# Redesigning a nanobody against ketosteroid isomerase

The target was ketosteroid isomerase from Aliterella atlantica CENA595.

Target sequence: MSQAAQKAAISQYYASLAAMDRDGWLEVLAADAVIYDPVGKPPLRVQENSPKFFDLLSRFYKQFAIVQDYVFIVGQKAAVKWTMRVVAINERTAKAEGISVFEFDKQGKIALIESYWDEASIKGQLAG

Starting nanobody, numbered sequentially along the chain: QVQLQESGGGLVQAGGSLRLSCAAAGRTDDIEFMGWFRQAPGKEREFVGTMYFLLGVAYYADSVKGRFIISRDNAKNTVYLQMNSLKPEDTAVYYCAASKFGLLGFVPEDYWGQGTQVTVSS

Computed backbone of the complex, before any changes:
């Protein structure tokens, strides 16, 4: 699997989240993909939980913006430093940064994501 | 674990009003959403509306928008569904639901009440 294909999959993952596009998001994920976001919480199994997640996201948020600041790829794994900005439907905003580790399967799909960031900080910013 | 108890259901004439309550007990401090679904006989359970506690705003299904209002009593861990201008098609079992869904935490835990019957006669 080429690094260009791996970078494209990561870009589509974040662009699909920003567009609230579940179909585009699923295209780059393995069917049995597992997401720890953030690590330390129970994982998301993408086929079971994502319809509800995207429904709630689109109902309560006007905008996500996730920028990939750095991307490093070794073998079938990538480390991504990102910055995120959100605008809620009541116009409150929040900003966070974090690191996510991606693991690809043999078909080039994302099979595992482990994200390191402080979710409580974002919640504190949005609570007003 | 969270336990939800609905109350306030009953029989009401078309055009009337009814207020449902849902009290949450147990480990409630990380609940992010509480809201309502309904199920009419022979139909699938459908979304009615939900309140996002972090933002203090509610979102409603188009079929009830403008007629139903969700409100919260923080002191009692209770949400309400004020149902106005009721129609016979509002007849259903109404279920309270709660979720610990986070903004980018993708692992919602859903909790459901037992349901309360609302019957709207013509």
């Amino acid at each position: 699997m080429s690094q260009a294909a791996q970078k494209a999959a990561i870009s589509q993952y974040y662009a699909s989240l920003a567009a609230m596009d579940r179909d585009g998001w699923l295209e780059v994920l393995a069917a049995d993909a597992v997401i720890y976001d953030p690590v330390g919480k129970p994982p998301l199994r993408v086929q079971e939980n994502s319809p509800k997640f995207f429904d709630l996201l689109s109902r309560f948020y006007k905008q996500f913006a996730i920028v990939q600041d750095y991307v490093f790829i070794v073998g079938q794994k990538a480390a991504v430093k990102w910055t995120m900005r959100v605008v809620a439907i009541n116009e409150r905003t929040a900003k966070a940064e974090g690191i996510s580790v991606f693991e690809f399967d043999k078909q080039g799909k994302i099979a595992l994501i482990e994200s390191y960031w402080d979710e409580a900080s974002i919640k504190g910013q949005l609570a007003g | 674990q969270v336990q939800l108890q609905e109350s306030g259901g009953g029989l009401v004439q078309a055009g009337g009003s009814l207020r449902l309550s849902c009290a949450a007990a147990g480990r409630t401090d990380d609940i992010e959403f509480m809201g309502w679904f309904r199920q009419a006989p022979g139909k699938e359970r459908e979304f009615v509306g939900t309140m996002y506690f972090l933002l203090g705003v509610a979102y409603y299904a188009d079929s009830v928008k403008g007629r139903f209002i969700i409100s919260r009593d923080n002191a009692k861990n209770t949400v309400y569904l004020q149902m106005n201008s009721l129609k016979p098609e509002d007849t259903a079992v109404y279920y309270c639901a709660a979720s610990k869904f986070g903004l980018l935490g993708f692992v919602p835990e859903d909790y459901w009440g037992q349901g309360t019957q609302v019957t709207v006669s013509s």

All structures and outcomes here were computed, and none was tested at the bench.

## 1. Y52V and V107S

In the binder's CDR2, Y52 lay against target F60 and Y61 and hydrogen-bonded to the latter, while V107 in CDR3 rested on target P42 and L44. With Y52V and V107S, the design was predicted to bind more tightly and became the incumbent.

V52 kept only F60, and S107 kept L44 while adding a hydrogen bond to target N49. A salt bridge from binder D30 to target K41 replaced one from binder E32 to target K123. The new polar contacts may have helped, but neither change was tested alone.

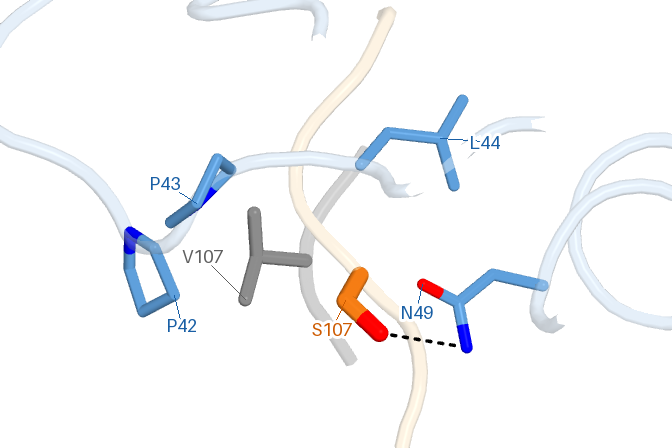
V107S beside target P42, L44 and N49, with the old side chain gray, the new one orange and target residues blue. The close-ups each come from a single predicted structure, whose polar contacts are dashed; some don't hold up in repeat predictions, and the text doesn't count them.

## 2. F101Y and L104V

Both changes fell in CDR3, where F101 touched target L56, L57 and F60, and L104 reached target D37, M84 and W117. This design was expected to be a much weaker binder and was dropped.

It could not be placed reliably on the target, so there were no contacts to interpret. A hydroxyl may have been unwelcome against the nonpolar helix face, or valine too short to reach M84 and W117.

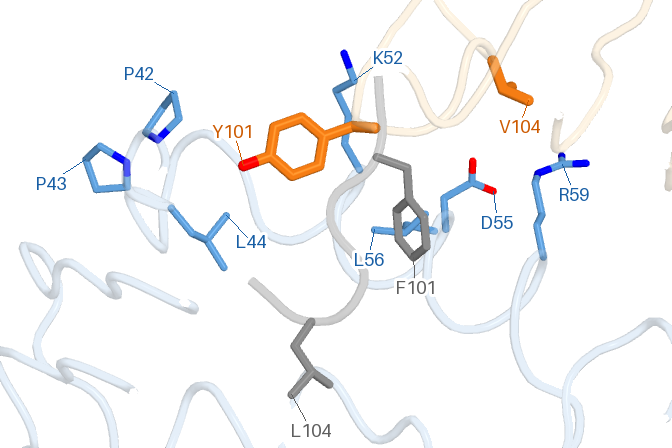
F101Y and L104V, with target residues including L44, K52, L56 and R59.

## 3. D30Y and F101L

D30Y replaced the CDR1 aspartate paired with target K41, and F101L removed the ring lying on target L56, L57 and F60. By the score, the result was far inferior to the incumbent.

Y30 only grazed target K41 and K123, while L101 held L56 and F60 but lost L57. Either the broken salt bridge or the poorer coverage of the helix could have been responsible.

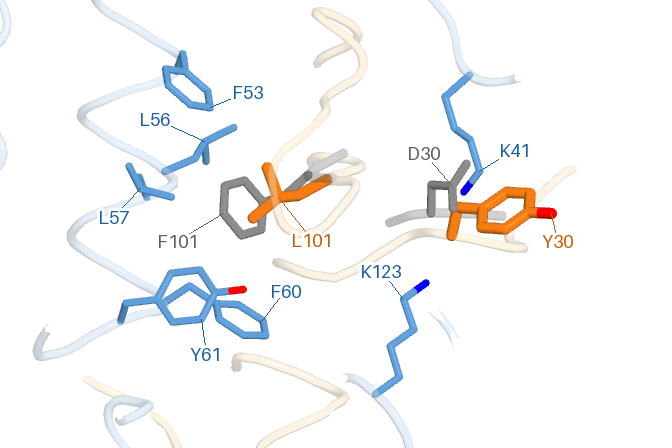
F101L and D30Y near target K41, L56, L57, F60 and K123.

## 4. V52F and P108L

V52F put a ring where valine had touched only target F60, and P108L replaced a CDR3 proline seated on target K52, F53 and L56. The pair gave what was expected to be a stronger binder, and both changes were carried forward.

Binder F52 spanned target R59, F60 and I89, and L108 met target N49 and K52. Binder E32 regained its salt bridge as D30 lost its own. A ring broad enough to link the target's helix to its I89 loop plausibly helped, though removing the proline may also have let CDR3 settle.

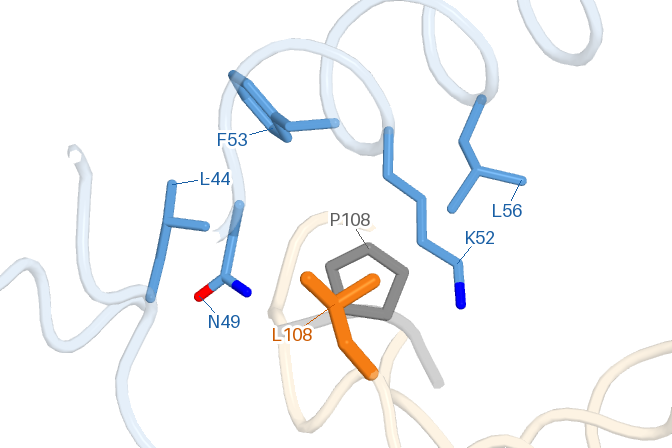
P108L beside target N49, K52, F53 and L56.

## 5. E32D and F52L

E32D shortened the CDR1 side chain paired with target K123, and F52L trimmed the one spanning target R59, F60 and I89. Binding was predicted to be much weaker, so design 4 stood.

D32 kept the salt bridge, but L52 lost R59. The rest of CDR2 loosened too, with binder L54 giving up a backbone hydrogen bond to target G128. This suggested that the ring helped seat the whole loop.

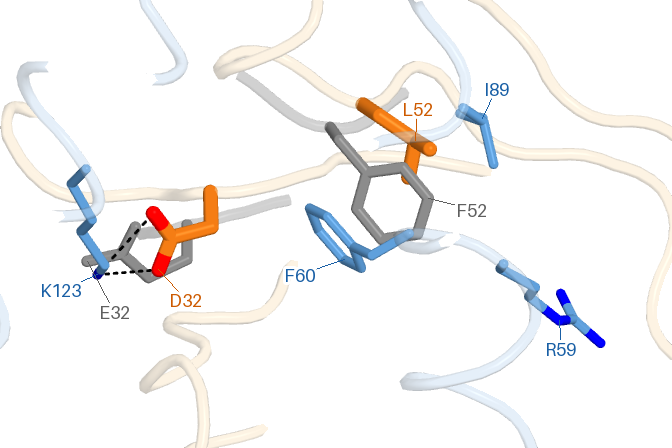
F52L and E32D with target R59, F60, I89 and K123.

## 6. L103W and S107R

In CDR3, L103 lay against target F60, E119, I122 and K123, while S107 just brushed target P42. Substituting tryptophan and arginine left the design about level by the score, and the incumbent was retained.

W103 kept the backbone hydrogen bond to E119 but turned toward target F64, M84 and W117. R107 formed a salt bridge with E119 while approaching the like charge of target K41. Gains and losses may have cancelled.

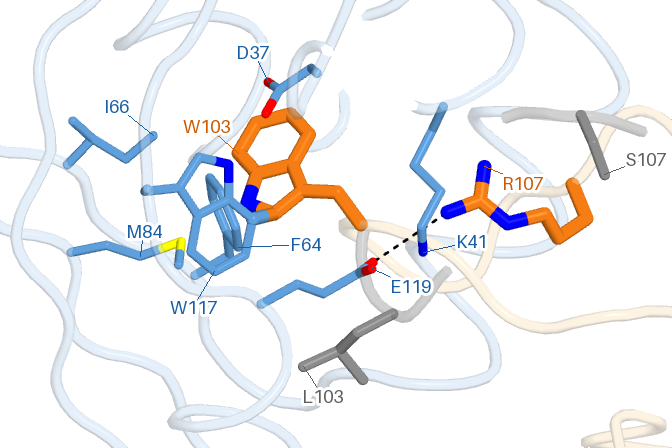
L103W and S107R among target K41, F64, M84, W117 and E119.

## 7. L54F and L55R

These changes replaced adjacent CDR2 leucines. L54 touched target K123 and A127 and bonded to the G128 backbone, while L55 nestled among target F60, A88, I89, N90 and L126. The design was far inferior by the score.

No dependable binding geometry emerged. Putting a charged arginine in the largely nonpolar niche of L55 was a plausible cause, although the bulkier F54 could have contributed.

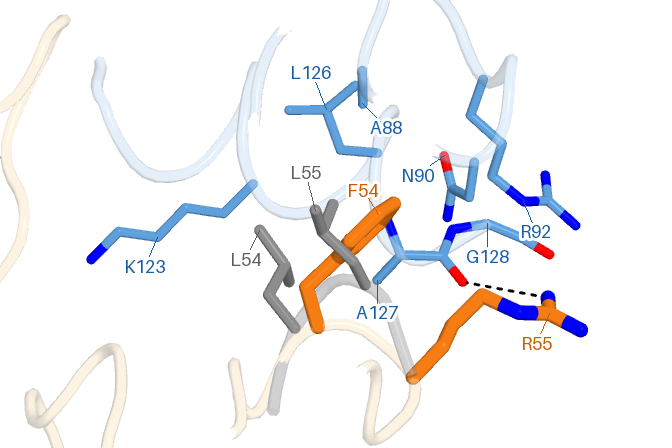
L55R and L54F with target A88, N90, K123, L126 and A127.

## 8. F52L, Y59R and L104I

Binder F52 and Y59 in CDR2 shared target R59 and I89, with F52 also covering F60. Binder L104 sat among target Y61, F64, M84 and W117. With all three replaced, the nanobody was predicted to bind far more weakly than design 4.

Its position on the target was too uncertain to read. Possible reasons included the loss of two rings, a positive charge near target R59, and a β-branched residue fitting poorly at binder position 104.

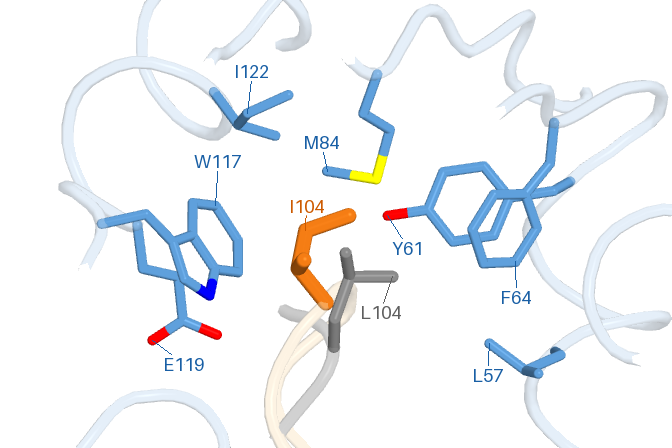
L104I with target Y61, F64, M84 and W117.

## 9. F33S, G102T and D110E

F33S removed a CDR1 ring from target L56. In CDR3, G102T added a side chain where glycine had skimmed target K41 and E119, and D110E lengthened the salt-bridge partner of target K52. This design was superior by the score and took over as the incumbent.

S33 made no lasting contact, but binder F52 now covered L56. T102 fitted against target P38, K41 and E119, E110 kept the bridge, and binder F106 gained a backbone hydrogen bond with target L44. A small polar threonine may have filled a gap between charged residues, but its share could not be separated from the others.

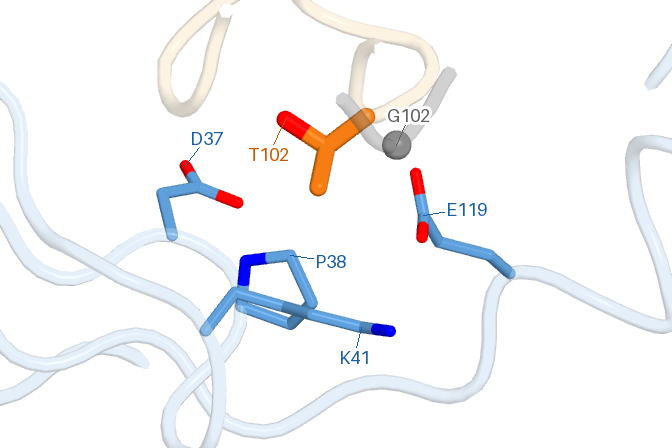
G102T beside target D37, P38, K41 and E119.

## 10. V57A, S99Q and L108F

V57 in CDR2 touched target I89 and N90. In CDR3, S99 had no regular partner and L108 leaned on target K52. After the three changes, predicted binding was essentially unchanged, and none was kept.

A57 reached the same residues, Q99 remained unengaged, and F108 added target L56, while binder Y59 slipped off I89. These positions seemed tolerant, unless small effects offset one another.

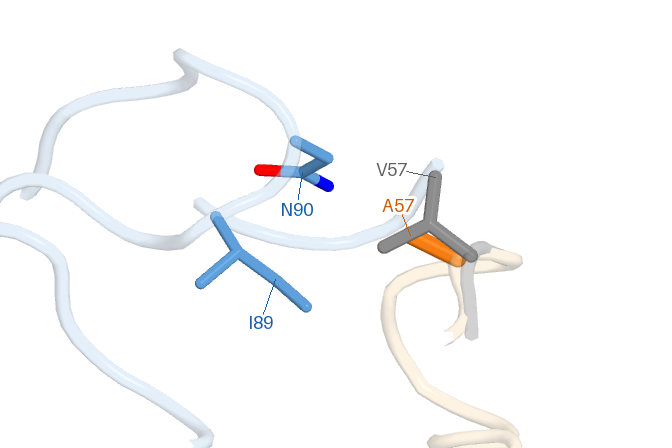
V57A next to target I89 and N90.

## 11. L54K, A58G and S107D

Binder L54 rested on target K123 and A127, A58 in CDR2 grazed target I89, and S107 now hydrogen-bonded to the backbone of target P42. Changing them to lysine, glycine and aspartate was expected to give a much weaker binder.

K54 kept the backbone bond to target G128 but lost the packing, perhaps repelled by K123. G58 remained marginal. D107 lost the hydrogen bond, as one would expect of a carboxylate, which cannot donate to a backbone carbonyl.

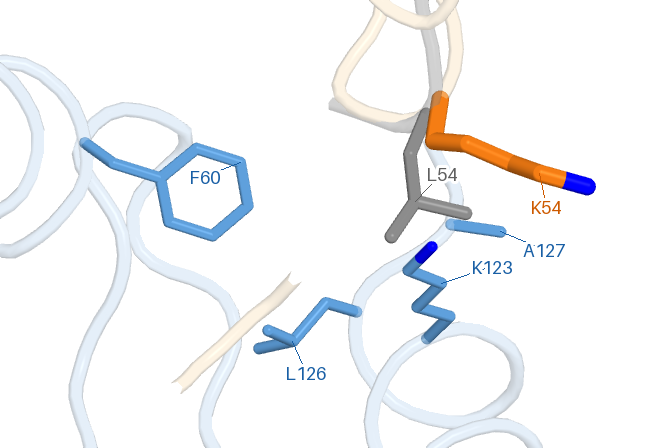
L54K near target F60, K123, L126 and A127.

## 12. L54R, L55V and Y59S

All three changes were in CDR2, where L54 met target K123, A127 and G128, L55 filled the niche between target F60, L126 and the A88–N90 loop, and Y59 covered target R59 and I89. The score rated this design far inferior to design 9.

R54 sat near the like charge of K123 and lost the G128 bond. V55 reached only F60 and L126, and S59 bonded to the backbone of target R59 but left I89. Repulsion and shorter side chains probably combined to loosen CDR2.

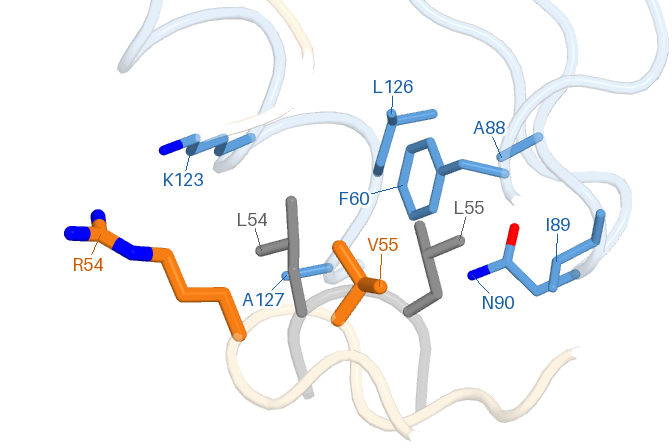
L55V and L54R among target F60, A88, I89, N90, K123 and L126.

## 13. L54F, G105F and F106R

Binder L54 touched target K123 and A127. In CDR3, G105 hardly met target F53 and L56, whereas F106 lay among target I35, D37, L44 and F53. The triple change was predicted to bind much more weakly.

F54 kept its G128 bond and touched target F60 and K123. F105 took over roughly the old site of F106, while R106 lost the backbone bond to L44 and swung toward target E119 and K41. Binder T102 lost its packing, suggesting that refilling the aromatic site could not make up for a rearranged CDR3.

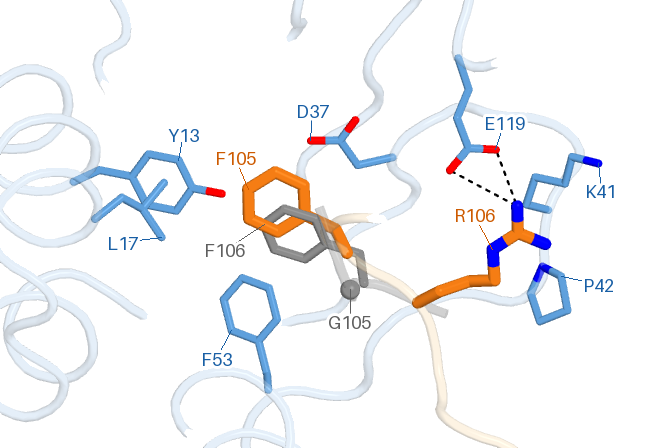
F106R and G105F with target L17, D37, K41, F53 and E119.

## 14. F52W and Y59N

F52W enlarged the binder ring lying across target L56, R59, F60 and I89, and Y59N removed the neighbouring ring from R59 and I89. The design was expected to be a weaker binder than the incumbent.

W52 retained all of phenylalanine's partners, but N59 made only glancing contact. That pointed toward the lost tyrosine, without ruling out a cost from tryptophan's bulk.

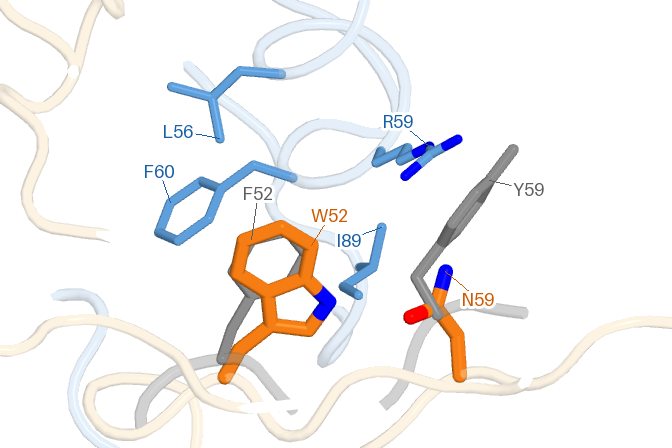
F52W and Y59N against target L56, R59, F60 and I89.

## 15. L55A and F101N

L55A cut back the binder leucine between target F60, L126 and the A88–N90 loop, and F101N replaced the ring on target L56 and F60. The result was inferior by the score.

A55 kept F60 and N90, including the backbone hydrogen bond to N90, but lost A88, I89 and L126. N101 touched only L56. Both changes probably left less nonpolar surface buried around F60.

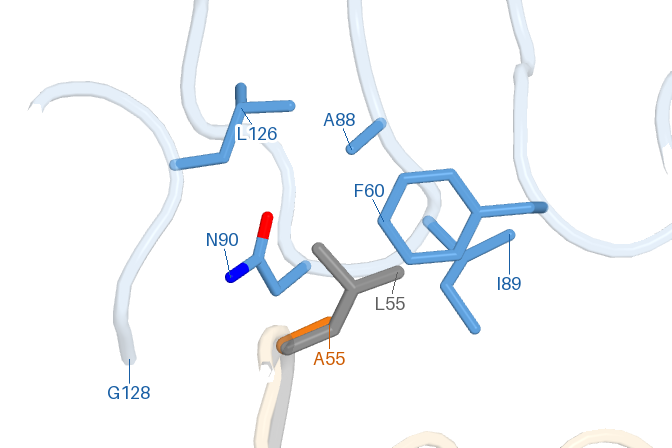
L55A among target F60, A88, I89, N90 and L126.

## 16. F52R, F101V and L104M

Binder F52 and F101 both covered target L56 and F60, with F52 extending to R59 and I89, while L104 touched target Y61, M84 and W117. With these changes the nanobody was predicted to bind far more weakly.

R52 kept only F60, and V101 had no consistent contact. M104 held the leucine's partners and added target F64, so stripping two rings from the target's helix was the likelier cause.

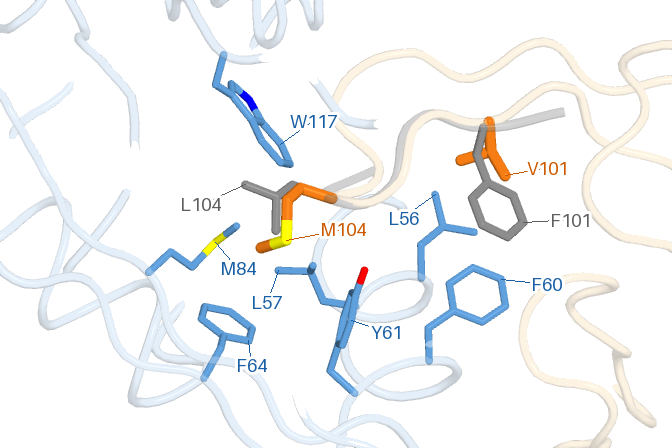
L104M and F101V with target L56, F60, Y61, F64, M84 and W117.

## 17. Y59G, L103N and S107N

Binder Y59 lay on target R59 and I89, and S107 bonded to target P42. L103 touched target E119, I122 and K123, its backbone bonding to Y61 and E119. Replacing them with glycine and two asparagines gave a design far inferior by the score.

G59 scarcely reached I89, N107 came away, and N103 touched only target F60, with its backbone bonds gone. Binder T102 also left target P38 and K41, so the disturbance appeared to spread along CDR3.

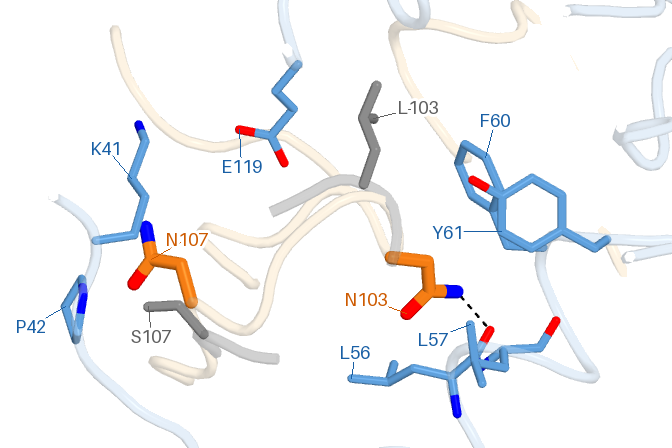
L103N and S107N near target K41, P42, F60, Y61 and E119.

## 18. F52L and Y59R

These changes removed the CDR2 rings that together covered target L56, R59, F60 and I89. A weaker binder was expected, and the incumbent stayed.

L52 kept only F60 and I89. The new arginine touched I89 and bonded to the backbone of target R59, apparently too little to replace the aromatic packing. Design 8 had added L104I to the same pair and fared worse still, hinting at a cost from isoleucine, though against a different incumbent.

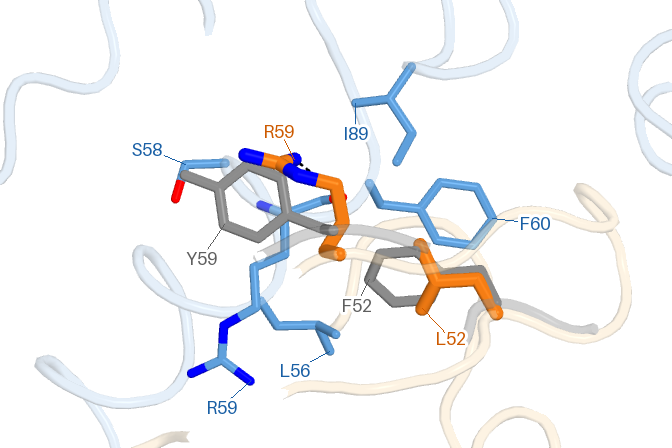
F52L and Y59R beside target L56, R59, F60 and I89.

## The resulting nanobody

Design 9 was the best overall and was predicted to bind far more tightly than the start, with a confidently modelled interface. It carried F33S, Y52F, G102T, V107S, P108L and D110E.

Final sequence: QVQLQESGGGLVQAGGSLRLSCAAAGRTDDIESMGWFRQAPGKEREFVGTMFFLLGVAYYADSVKGRFIISRDNAKNTVYLQMNSLKPEDTAVYYCAASKFTLLGFSLEEYWGQGTQVTVSS

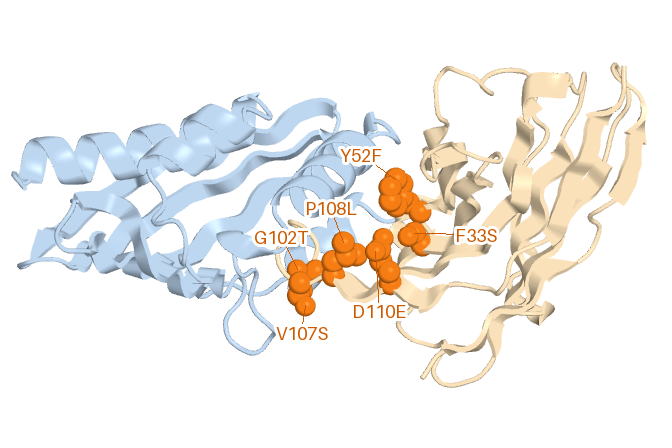
The whole final complex, with the target pale blue, the binder pale orange and side chains that differ from the start as orange spheres.

## What this target wants from a binder

The predictions favored aromatic rings at binder positions 52, 59 and 101, covering target L56, R59, F60 and I89, with leucines at binder 54 and 55 against target K123–A127 and A88–N90. In CDR3 they favored a large nonpolar residue at 103, leucine at 104 against target M84 and W117, and phenylalanine at 106 beside target I35, L44 and F53. Small hydroxyl-bearing residues suited binder 102 and 107, and glutamates at binder 32 and 110 paired with target K123 and K52.

Because changes always came in groups, each preference remained an inference. The predictions went against designs that removed those rings, put positive charge at binder 52, 54, 55, 59 or 106, shortened L55, or placed a β-branched residue at 104. Binder positions 57, 99 and 108 appeared the most forgiving.